The binder covers a largely nonpolar stretch of helices and loops, edged with charged residues, in the N-terminal half of an RNA polymerase sigma-70 region 4 domain-containing protein from Bacillota. The starting design, a 63-residue minibinder that meets this surface with two helices, also reaches the target's C-terminal region.

Target sequence: MDTKRAIQILSALADGVDPYTGEVLPSDGPFQEAETVRALFLAIKGLENPDIKEKKLKDKPNNAGKPWSKEEDDDLARGFDAGVTVRELSEKHGRTRGAIQTRLIRIGKIKV

Starting binder: SNDDDDDDVFLRLIARYLKRPIKRNKALYREMKKKGDPYAKHLKIFIKALEDAKAIIEEKIAN

Co-folded model of the target and the binder:
Amino acid sequence: MDTKRAIQILSALADGVDPYTGEVLPSDGPFQEAETVRALFLAIKGLENPDIKEKKLKDKPNNAGKPWSKEEDDDLARGFDAGVTVRELSEKHGRTRGAIQTRLIRIGKIKV
Amino acid sequence: SNDDDDDDVFLRLIARYLKRPIKRNKALYREMKKKGDPYAKHLKIFIKALEDAKAIIEEKIAN
Repeated sequence: MDTKRAIQILSALADGVDPYTGEVLPSDGPFQEAETVRALFLAIKGLENPDIKEKKLKDKPNNAGKPWSKEEDDDLARGFDAGVTVRELSEKHGRTRGAIQTRLIRIGKIKV
Repeated sequence: SNDDDDDDVFLRLIARYLKRPIKRNKALYREMKKKGDPYAKHLKIFIKALEDAKAIIEEKIAN
């Protein structure tokens, strides 16, 4: 299975198109729900960024793989609660976006 | 290192973001079909597409 196919399917839905036939879906249907649109956008964006994954392999952040102290956890939590994005937290903490997401889950800031 | 494990957790998060829209749209589909709403057939396609994308993502996690 190839994530490019998942991106194609999700992108077609975001464009209001049947991903199997190319038929245009009704513009006034339930496809415009904010929760659904947000989920599509997040999934597409997460899957489209192979450069982030490749950059992570080639250009490791300073703190990648280091254990998390209580002090760093508290700082992460404060930043997240203040609305700092995962991308900005990744840069601030010197850790991959995946590491930031995983830690936010572990300290209870993101439900899974 | 955490890099491969972190990617798997991120993919799981994406798949979970798709779970609630799927559930909600399935409930809506049942009501629309009961009322004979002409958009029911399009919503069925939308749901299938979300499920197919989610399955692809989940297969990636499992290898």

All structures here are predictions, and every binding outcome is computed from them rather than measured. Each trial mutates the best design so far, called the template, and is compared with it. Mutated residues always belong to the binder, and the residues they contact belong to the target.

## Trial 1

The mutations are F10->I + R24->S + F46->I + I56->V. In the template, F10 lies against target G46 and Q101, R24 forms a salt bridge with E33, F46 packs against L13, F31 and T36, and I56 meets D2, R5 and A6.

The modelled interaction gets much weaker, and the variant cannot be placed reliably. Every replacement is smaller and serine cannot keep the salt bridge, so several losses may add up.

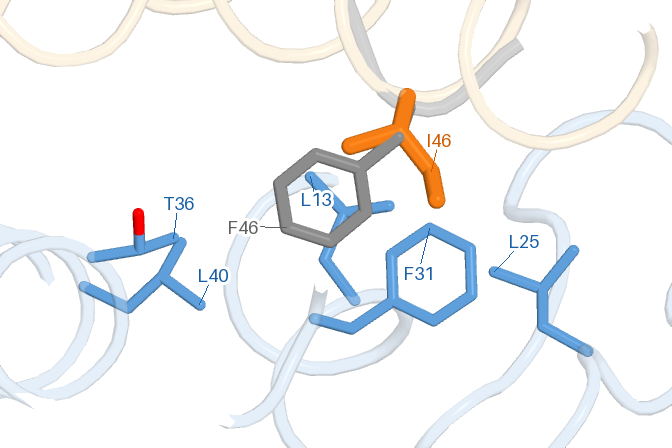
F46->I overlaid on the template pose near target L13, F31 and T36, with the old side chain gray, the new one orange and target residues blue. Here and below, any dashes link polar atoms that lie close in one sampled model; the description keeps to bonds found in a majority of the models.

## Trial 2

D6->G + L18->F + R24->Y + E59->P alters residues touching target A99 (D6), L10 and A43 (L18), and E33 (R24). E59 has no steady partner.

Predicted affinity is far lower, with no dependable binding geometry. Glycine and proline both tend to disrupt helices, and phenylalanine may crowd the space that leucine fills.

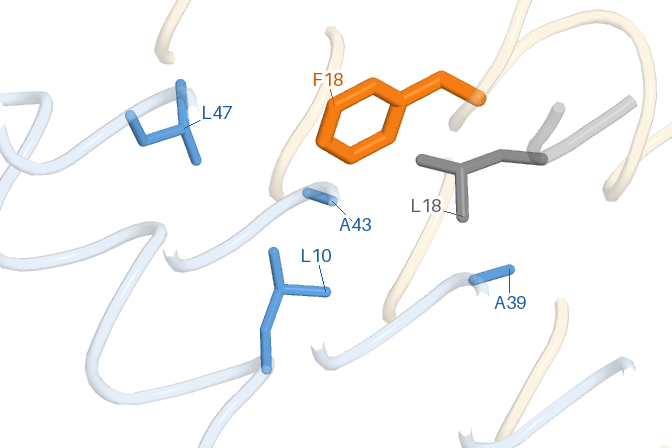
L18->F beside target L10, A39, A43 and L47.

## Trial 3

This trial tests D6->F + F10->S + A49->F + E59->L. D6 contacts target A99, F10 contacts G46 and Q101, and E59 has no lasting contact. A49 sits against L13, P19 and Y20, with a backbone hydrogen bond to Y20.

The set is predicted to destabilize the complex greatly, and the binder's position is unresolved. An alanine this close to the target may leave no room for a ring.

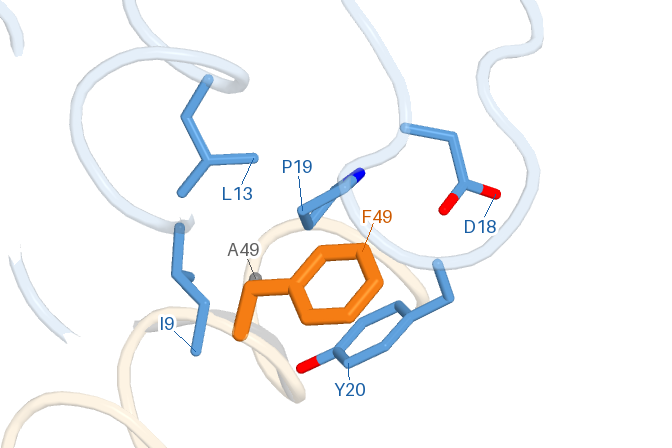
A49->F on the template pose, near target L13, P19 and Y20.

## Trial 4

F10->L + R16->Y + L18->F + R20->Q all fall in the first helix. F10 touches target G46 and Q101, R16 hydrogen-bonds to the V112 backbone, L18 rests on L10 and A43, and R20 pairs with E35.

The variant is predicted to bind far more weakly and has no trustworthy pose. Loss of the charge facing E35 could contribute, as could the repeated enlargement of L18.

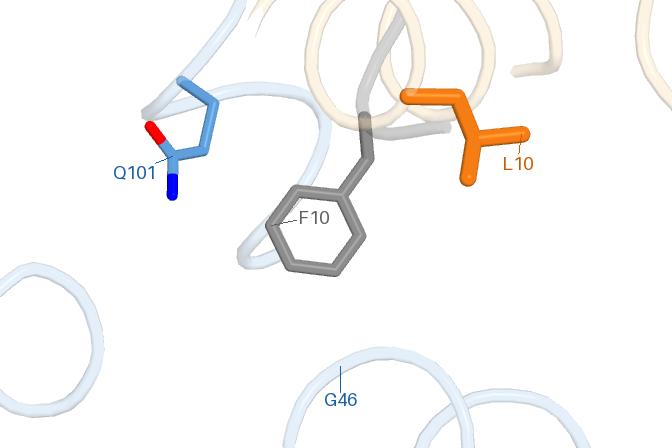
F10->L on the template pose, near target G46 and Q101.

## Trial 5

A49->L + I56->Q + E59->M + K60->L changes the second helix. A49 adjoins target L13, P19 and Y20, I56 lies on D2, R5 and A6, and K60 touches T3, while E59 has no regular partner.

Predicted affinity drops sharply, leaving the new contacts uncertain. Position 49 again gains bulk, which may push the helix away from the target's P19 loop.

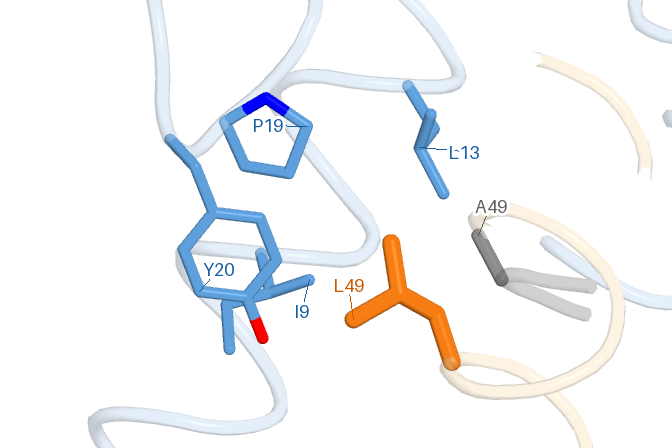
A49->L beside target I9, L13, P19 and Y20.

## Trial 6

The mutations are D3->R + P21->T + L43->E + K48->E. P21 rests on target T36 and A39, and L43 on P30 and F31. D3 only grazes T96, as K48 does Y20.

The modelled interaction is much weaker, and no clear pose emerges. One plausible cost is glutamate at position 43, where a charge would face nonpolar proline and phenylalanine rings.

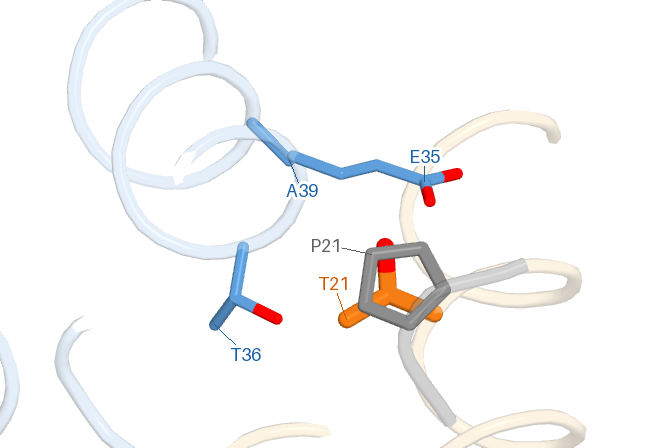
P21->T on the template pose, near target E35, T36 and A39.

## Trial 7

In L13->H + R24->K + I56->H + E59->M, the affected contacts are R24's salt bridge to target E33 and I56's packing against D2, R5 and A6. Binder L13 brushes Q101 and V112, and E59 makes no consistent contact.

This combination is predicted to destabilize the complex severely, and its placement is unreliable. Lysine keeps the charge but has less reach than arginine, and the histidines make two aliphatic positions more polar. Either might matter.

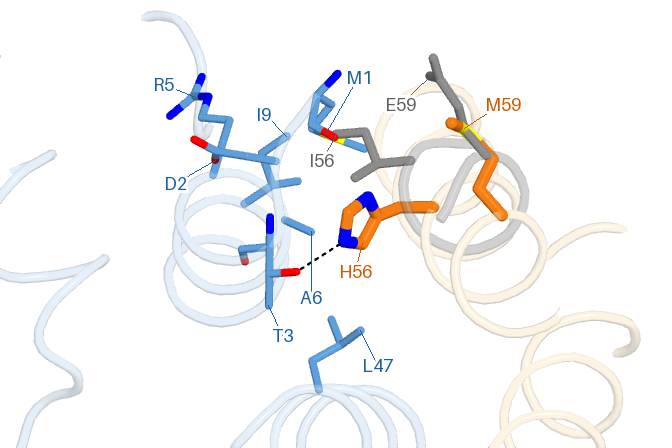
I56->H + E59->M near target M1, D2, R5, A6 and L47.

## Trial 8

Y17->W + P21->L + H42->M + K48->Y spans both helices. Y17 packs against target L42, P21 against T36 and A39, and H42 against L25, P26 and F31. K48 makes slight contact with Y20.

Predicted affinity is lower, and the pose is uncertain. The larger side chains at 17 and 21 may fit poorly against the target helix that carries T36 and L42.

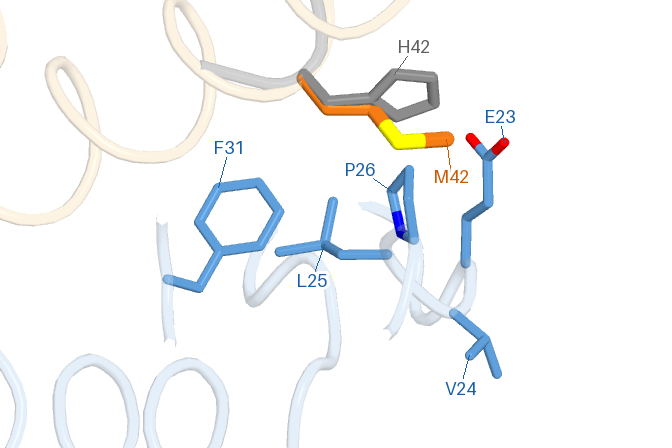
H42->M on the template pose, near target L25, P26 and F31.

## Trial 9

This trial applies L28->I + L43->R + F46->N + A49->I. L28 touches target P30, L43 touches P30 and F31, F46 covers L13, F31 and T36, and A49 meets L13, P19 and Y20.

The variant is predicted to bind much more weakly, without a settled position. Arginine and asparagine bring polar groups to a hydrophobic patch, and position 49 grows once more, so there are several likely penalties.

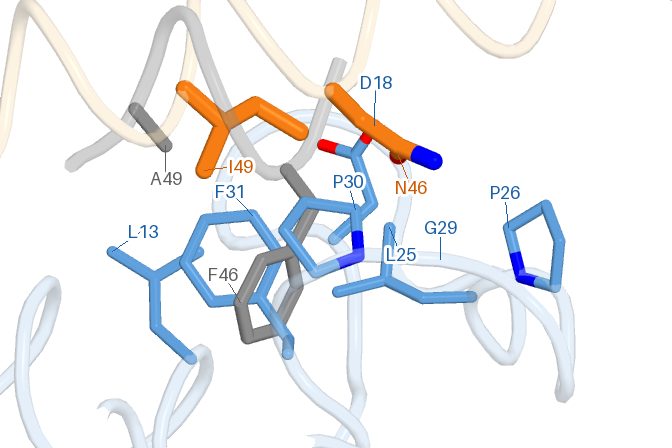
F46->N + A49->I near target L13, L25, P30 and F31.

## Trial 10

D6->K + L11->F + K48->L + E59->A concerns peripheral residues. D6 lies on target A99, L11 and K48 lightly touch L47 and Y20 respectively, and E59 has no stable contact.

The modelled interaction gets far weaker, and no credible pose is found. The sparse original contacts do not explain a loss this large.

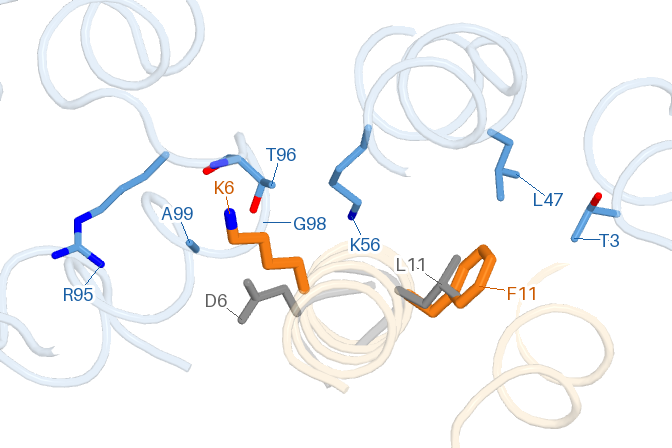
D6->K + L11->F on the template pose, near target L47, K56 and A99.

## Trial 11

The mutations are D7->N + I14->E + L50->V + I57->L. D7 forms a salt bridge with target K56, and I14 packs against A43, G46 and L47. L50 contacts L13, and I57 contacts L47.

The set is predicted to destabilize the complex, and the new contacts cannot be assigned. Glutamate at 14 would put a charge on a nonpolar surface, while valine at 50 may leave a gap.

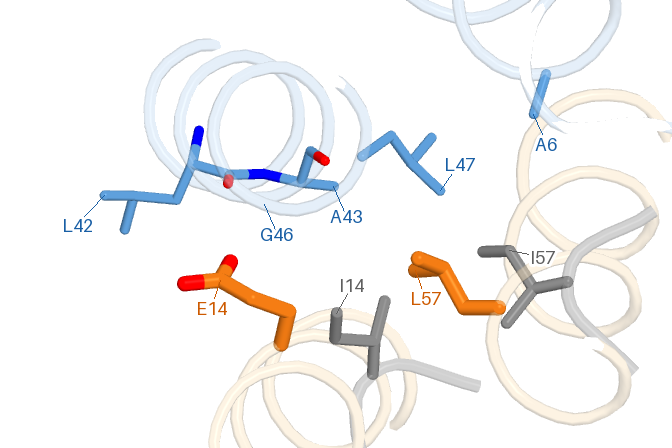
I14->E + I57->L near target L42, A43, G46 and L47.

## Trial 12

D7->E + R24->K + Y39->F + A53->G involves the salt bridges from D7 to target K56 and from R24 to E33. Y39 lies along P26, D28 and G29 and hydrogen-bonds to D28, while A53 meets A6, I9 and L10.

Predicted affinity falls, and the binding mode is unclear. Although the mutations look conservative, phenylalanine lacks the hydrogen-bonding hydroxyl and glycine may loosen the helix.

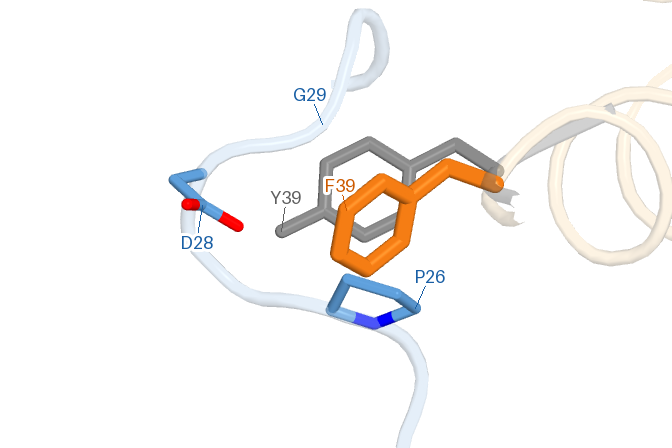
Y39->F on the template pose, near target P26, D28 and G29.

## Trial 13

This trial tests D5->R + P21->T + H42->N + I56->L. D5 has no steady partner, P21 rests on target T36 and A39, H42 on L25, P26 and F31, and I56 on D2, R5 and A6.

The variant is predicted to bind much more tightly and becomes the template. Its pose shifts. T21 keeps the proline's packing and adds a hydrogen bond to target E35, while N42 hydrogen-bonds to D18 and still touches L25 and F31. L56 now lies against M1 and L47, and R5 has no lasting contact. Elsewhere, binder I14 trades target A43 and G46 for L42, and binder Y17 gains packing and a backbone hydrogen bond with E35, against which R20 no longer packs.

Small polar side chains plausibly suit these sites because they can bond to nearby carboxylates without crowding the surface. No mutation can be credited alone, and P21->T also appears in trial 6, where predicted affinity falls.

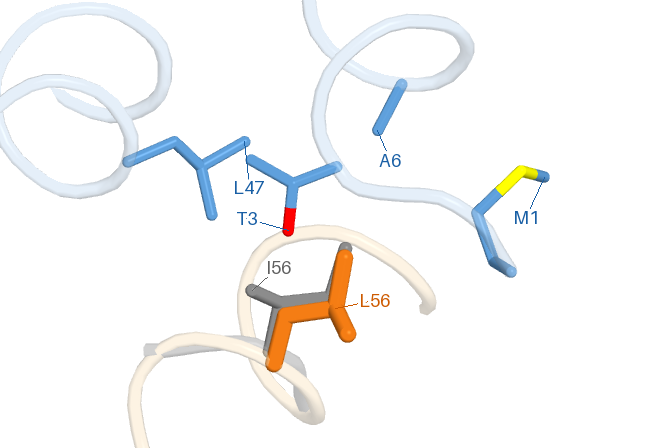
I56->L near target M1, T3, A6 and L47, with the old binder overlaid on the new pose.

## Trial 14

I14->L + I45->P + F46->L + L50->K alters four hydrophobic contacts. I14 touches target L42, I45 touches P19 and Y20, F46 spans L13, L25, F31, T36 and L40, and L50 rests on A39.

The modelled interaction becomes much weaker, with no reliable pose. Proline may distort the second helix, and lysine at 50 would carry a charge into a nonpolar site.

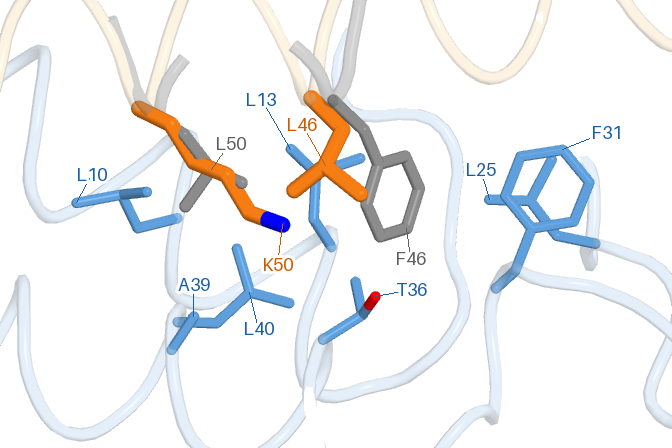
F46->L + L50->K on the template pose, near target L13, F31, A39 and L40.

## Trial 15

The mutations are S1->G + I14->A + I45->D + L50->M. S1, in a loop, has no regular contact. I14 packs against target L42, I45 against P19 and Y20, and L50 against A39.

Predicted affinity is much lower. A14 still touches target L42 and M50 meets L40, but D45 only skims Y20 and G1 has no steady partner. Binder F10 gains contact with target L42 and K45, while binder Y17 and T21 lose their hydrogen bonds to E35. Reduced hydrophobic cover at 14 and 45 may let the helices slip enough to break those bonds.

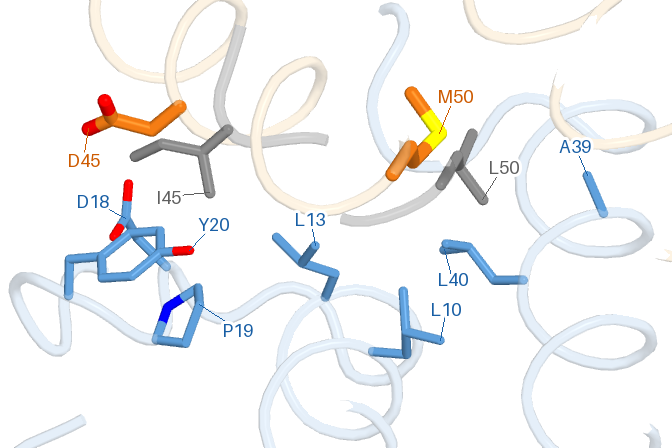
I45->D + L50->M near target P19, Y20, A39 and L40.

## Trial 16

R5->D + D7->R + F10->E + F46->L combines three first-helix changes with one in the second. R5 has no consistent partner, D7 hydrogen-bonds to target T96, F10 lies on Q101, and F46 covers L13, L25, F31, T36 and L40.

The set is predicted to stabilize the complex greatly, and this variant takes over as the template. R7 hydrogen-bonds to the backbone of target G46, and E10 forms a salt bridge with K45. L46 retains L13, T36 and L40, and the restored D5 has no steady contact.

Positions 7 and 10 thus exchange C-terminal partners for polar contacts on the target helix that the binder already covers, which probably anchors the first helix. F46->L also occurs in trial 14, so leucine is evidently compatible with this site, but its own contribution is unknown.

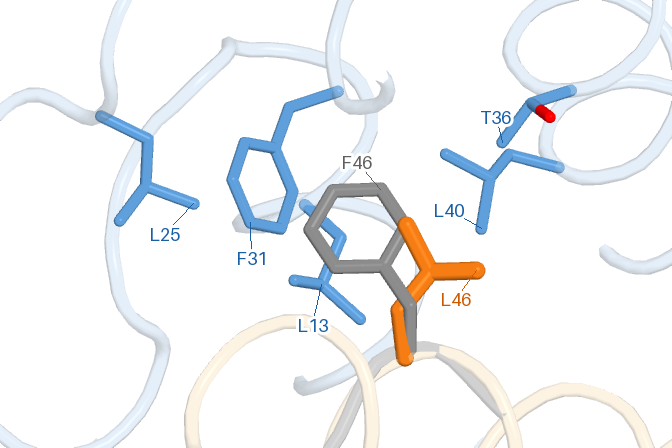
F46->L beside target L13, L25, F31, T36 and L40.

## Trial 17

This trial applies R7->Q + E10->A + L18->F + L43->I. R7 bonds to the target G46 backbone, E10 pairs with K45, L18 packs against A39 and A43, and L43 against P30 and F31.

The variant is predicted to bind far more weakly, and its position is poorly defined. Alanine cannot keep the salt bridge, and glutamine may not reach G46. All three variants carrying L18->F have much lower predicted affinity, consistent with limited room there, though none isolates it.

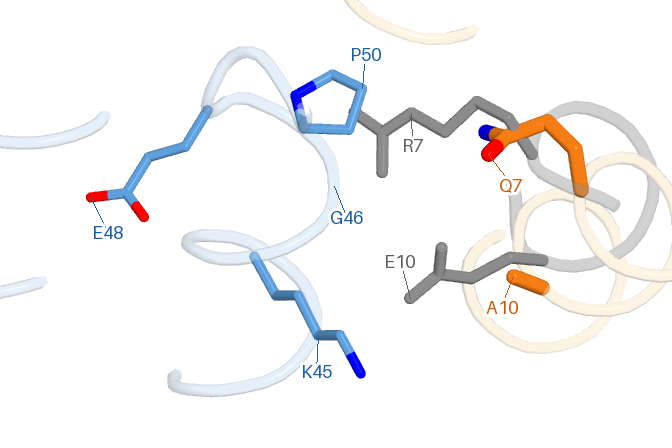
R7->Q + E10->A on the template pose, near target K45, G46 and E48.

## Trial 18

N42->K + L50->A + L56->Q + I57->L changes the second helix. N42 hydrogen-bonds to target D18 and touches L25 and F31. L50 rests on A39 and L40, L56 on M1 and L47, and I57 on G46 and L47.

The modelled interaction gets much weaker. K42 forms salt bridges with target D18 and E23, and A50 touches F31. Q56 hydrogen-bonds to T3 and the M1 backbone and lies on D2 and A6, while L57 keeps its predecessor's partners. Binder I14, R24 and Y39 gain contacts with target A43, T36 and P30, respectively.

However, binder E10 loses its salt bridge to K45, Y17 its hydrogen bond to E35, and L18 its packing on A39. The new polar contacts apparently do not compensate for these losses and the reduced hydrophobic packing at 50 and 56.

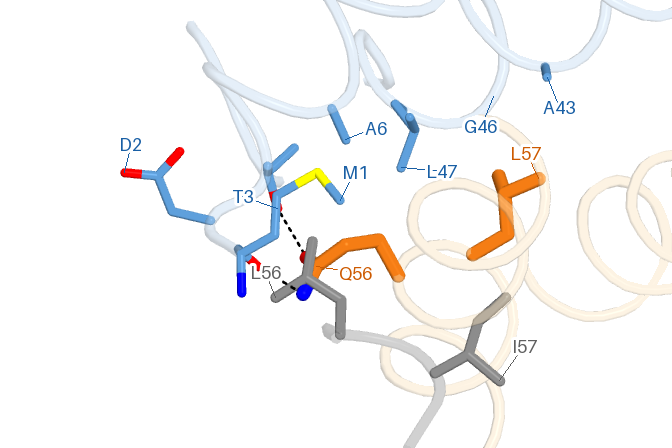
L56->Q + I57->L near target M1, T3, G46 and L47.

## Final design and preferences of the target

The best design comes from trial 16 and differs from the start by D7->R + F10->E + P21->T + H42->N + F46->L + I56->L. Its predicted affinity is far higher than the starting design's, and its interface is modelled with confidence.

Final binder: SNDDDDRDVELRLIARYLKRTIKRNKALYREMKKKGDPYAKNLKILIKALEDAKALIEEKIAN

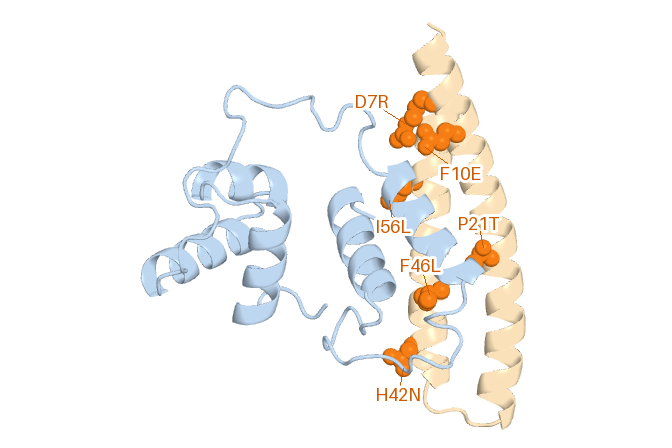
The final complex, with the target pale blue, the binder pale orange and side chains that differ from the start as orange spheres.

Because mutations are always tested in groups, preferences at single positions are inferences. The predictions favor a hydrophobic center built mainly from medium-sized aliphatic side chains. Binder I14 and L18 cover target L42, A39 and A43, while binder L46 and L50 cover L13, T36, A39 and L40. Binder Y39, L43 and I45 meet the loops bearing target P19, Y20, P30 and F31, and binder L56 and I57 lie against L47.

Around this center, the predictions favor matched polar groups. Binder R7 and E10 engage the target's G46 backbone and K45, and binder N42 bonds to D18. Target E33 and E35 suit a cluster of arginines and hydroxyl-bearing residues, supplied by binder R20, R24, Y17 and T21.

The predictions disfavor added bulk at binder positions 18 and 49, charges at 14, 43, 45 and 50, and new proline or glycine within the helices. They also disfavor gaining peripheral polar bonds at the cost of central packing or the contacts with target E35 and K45.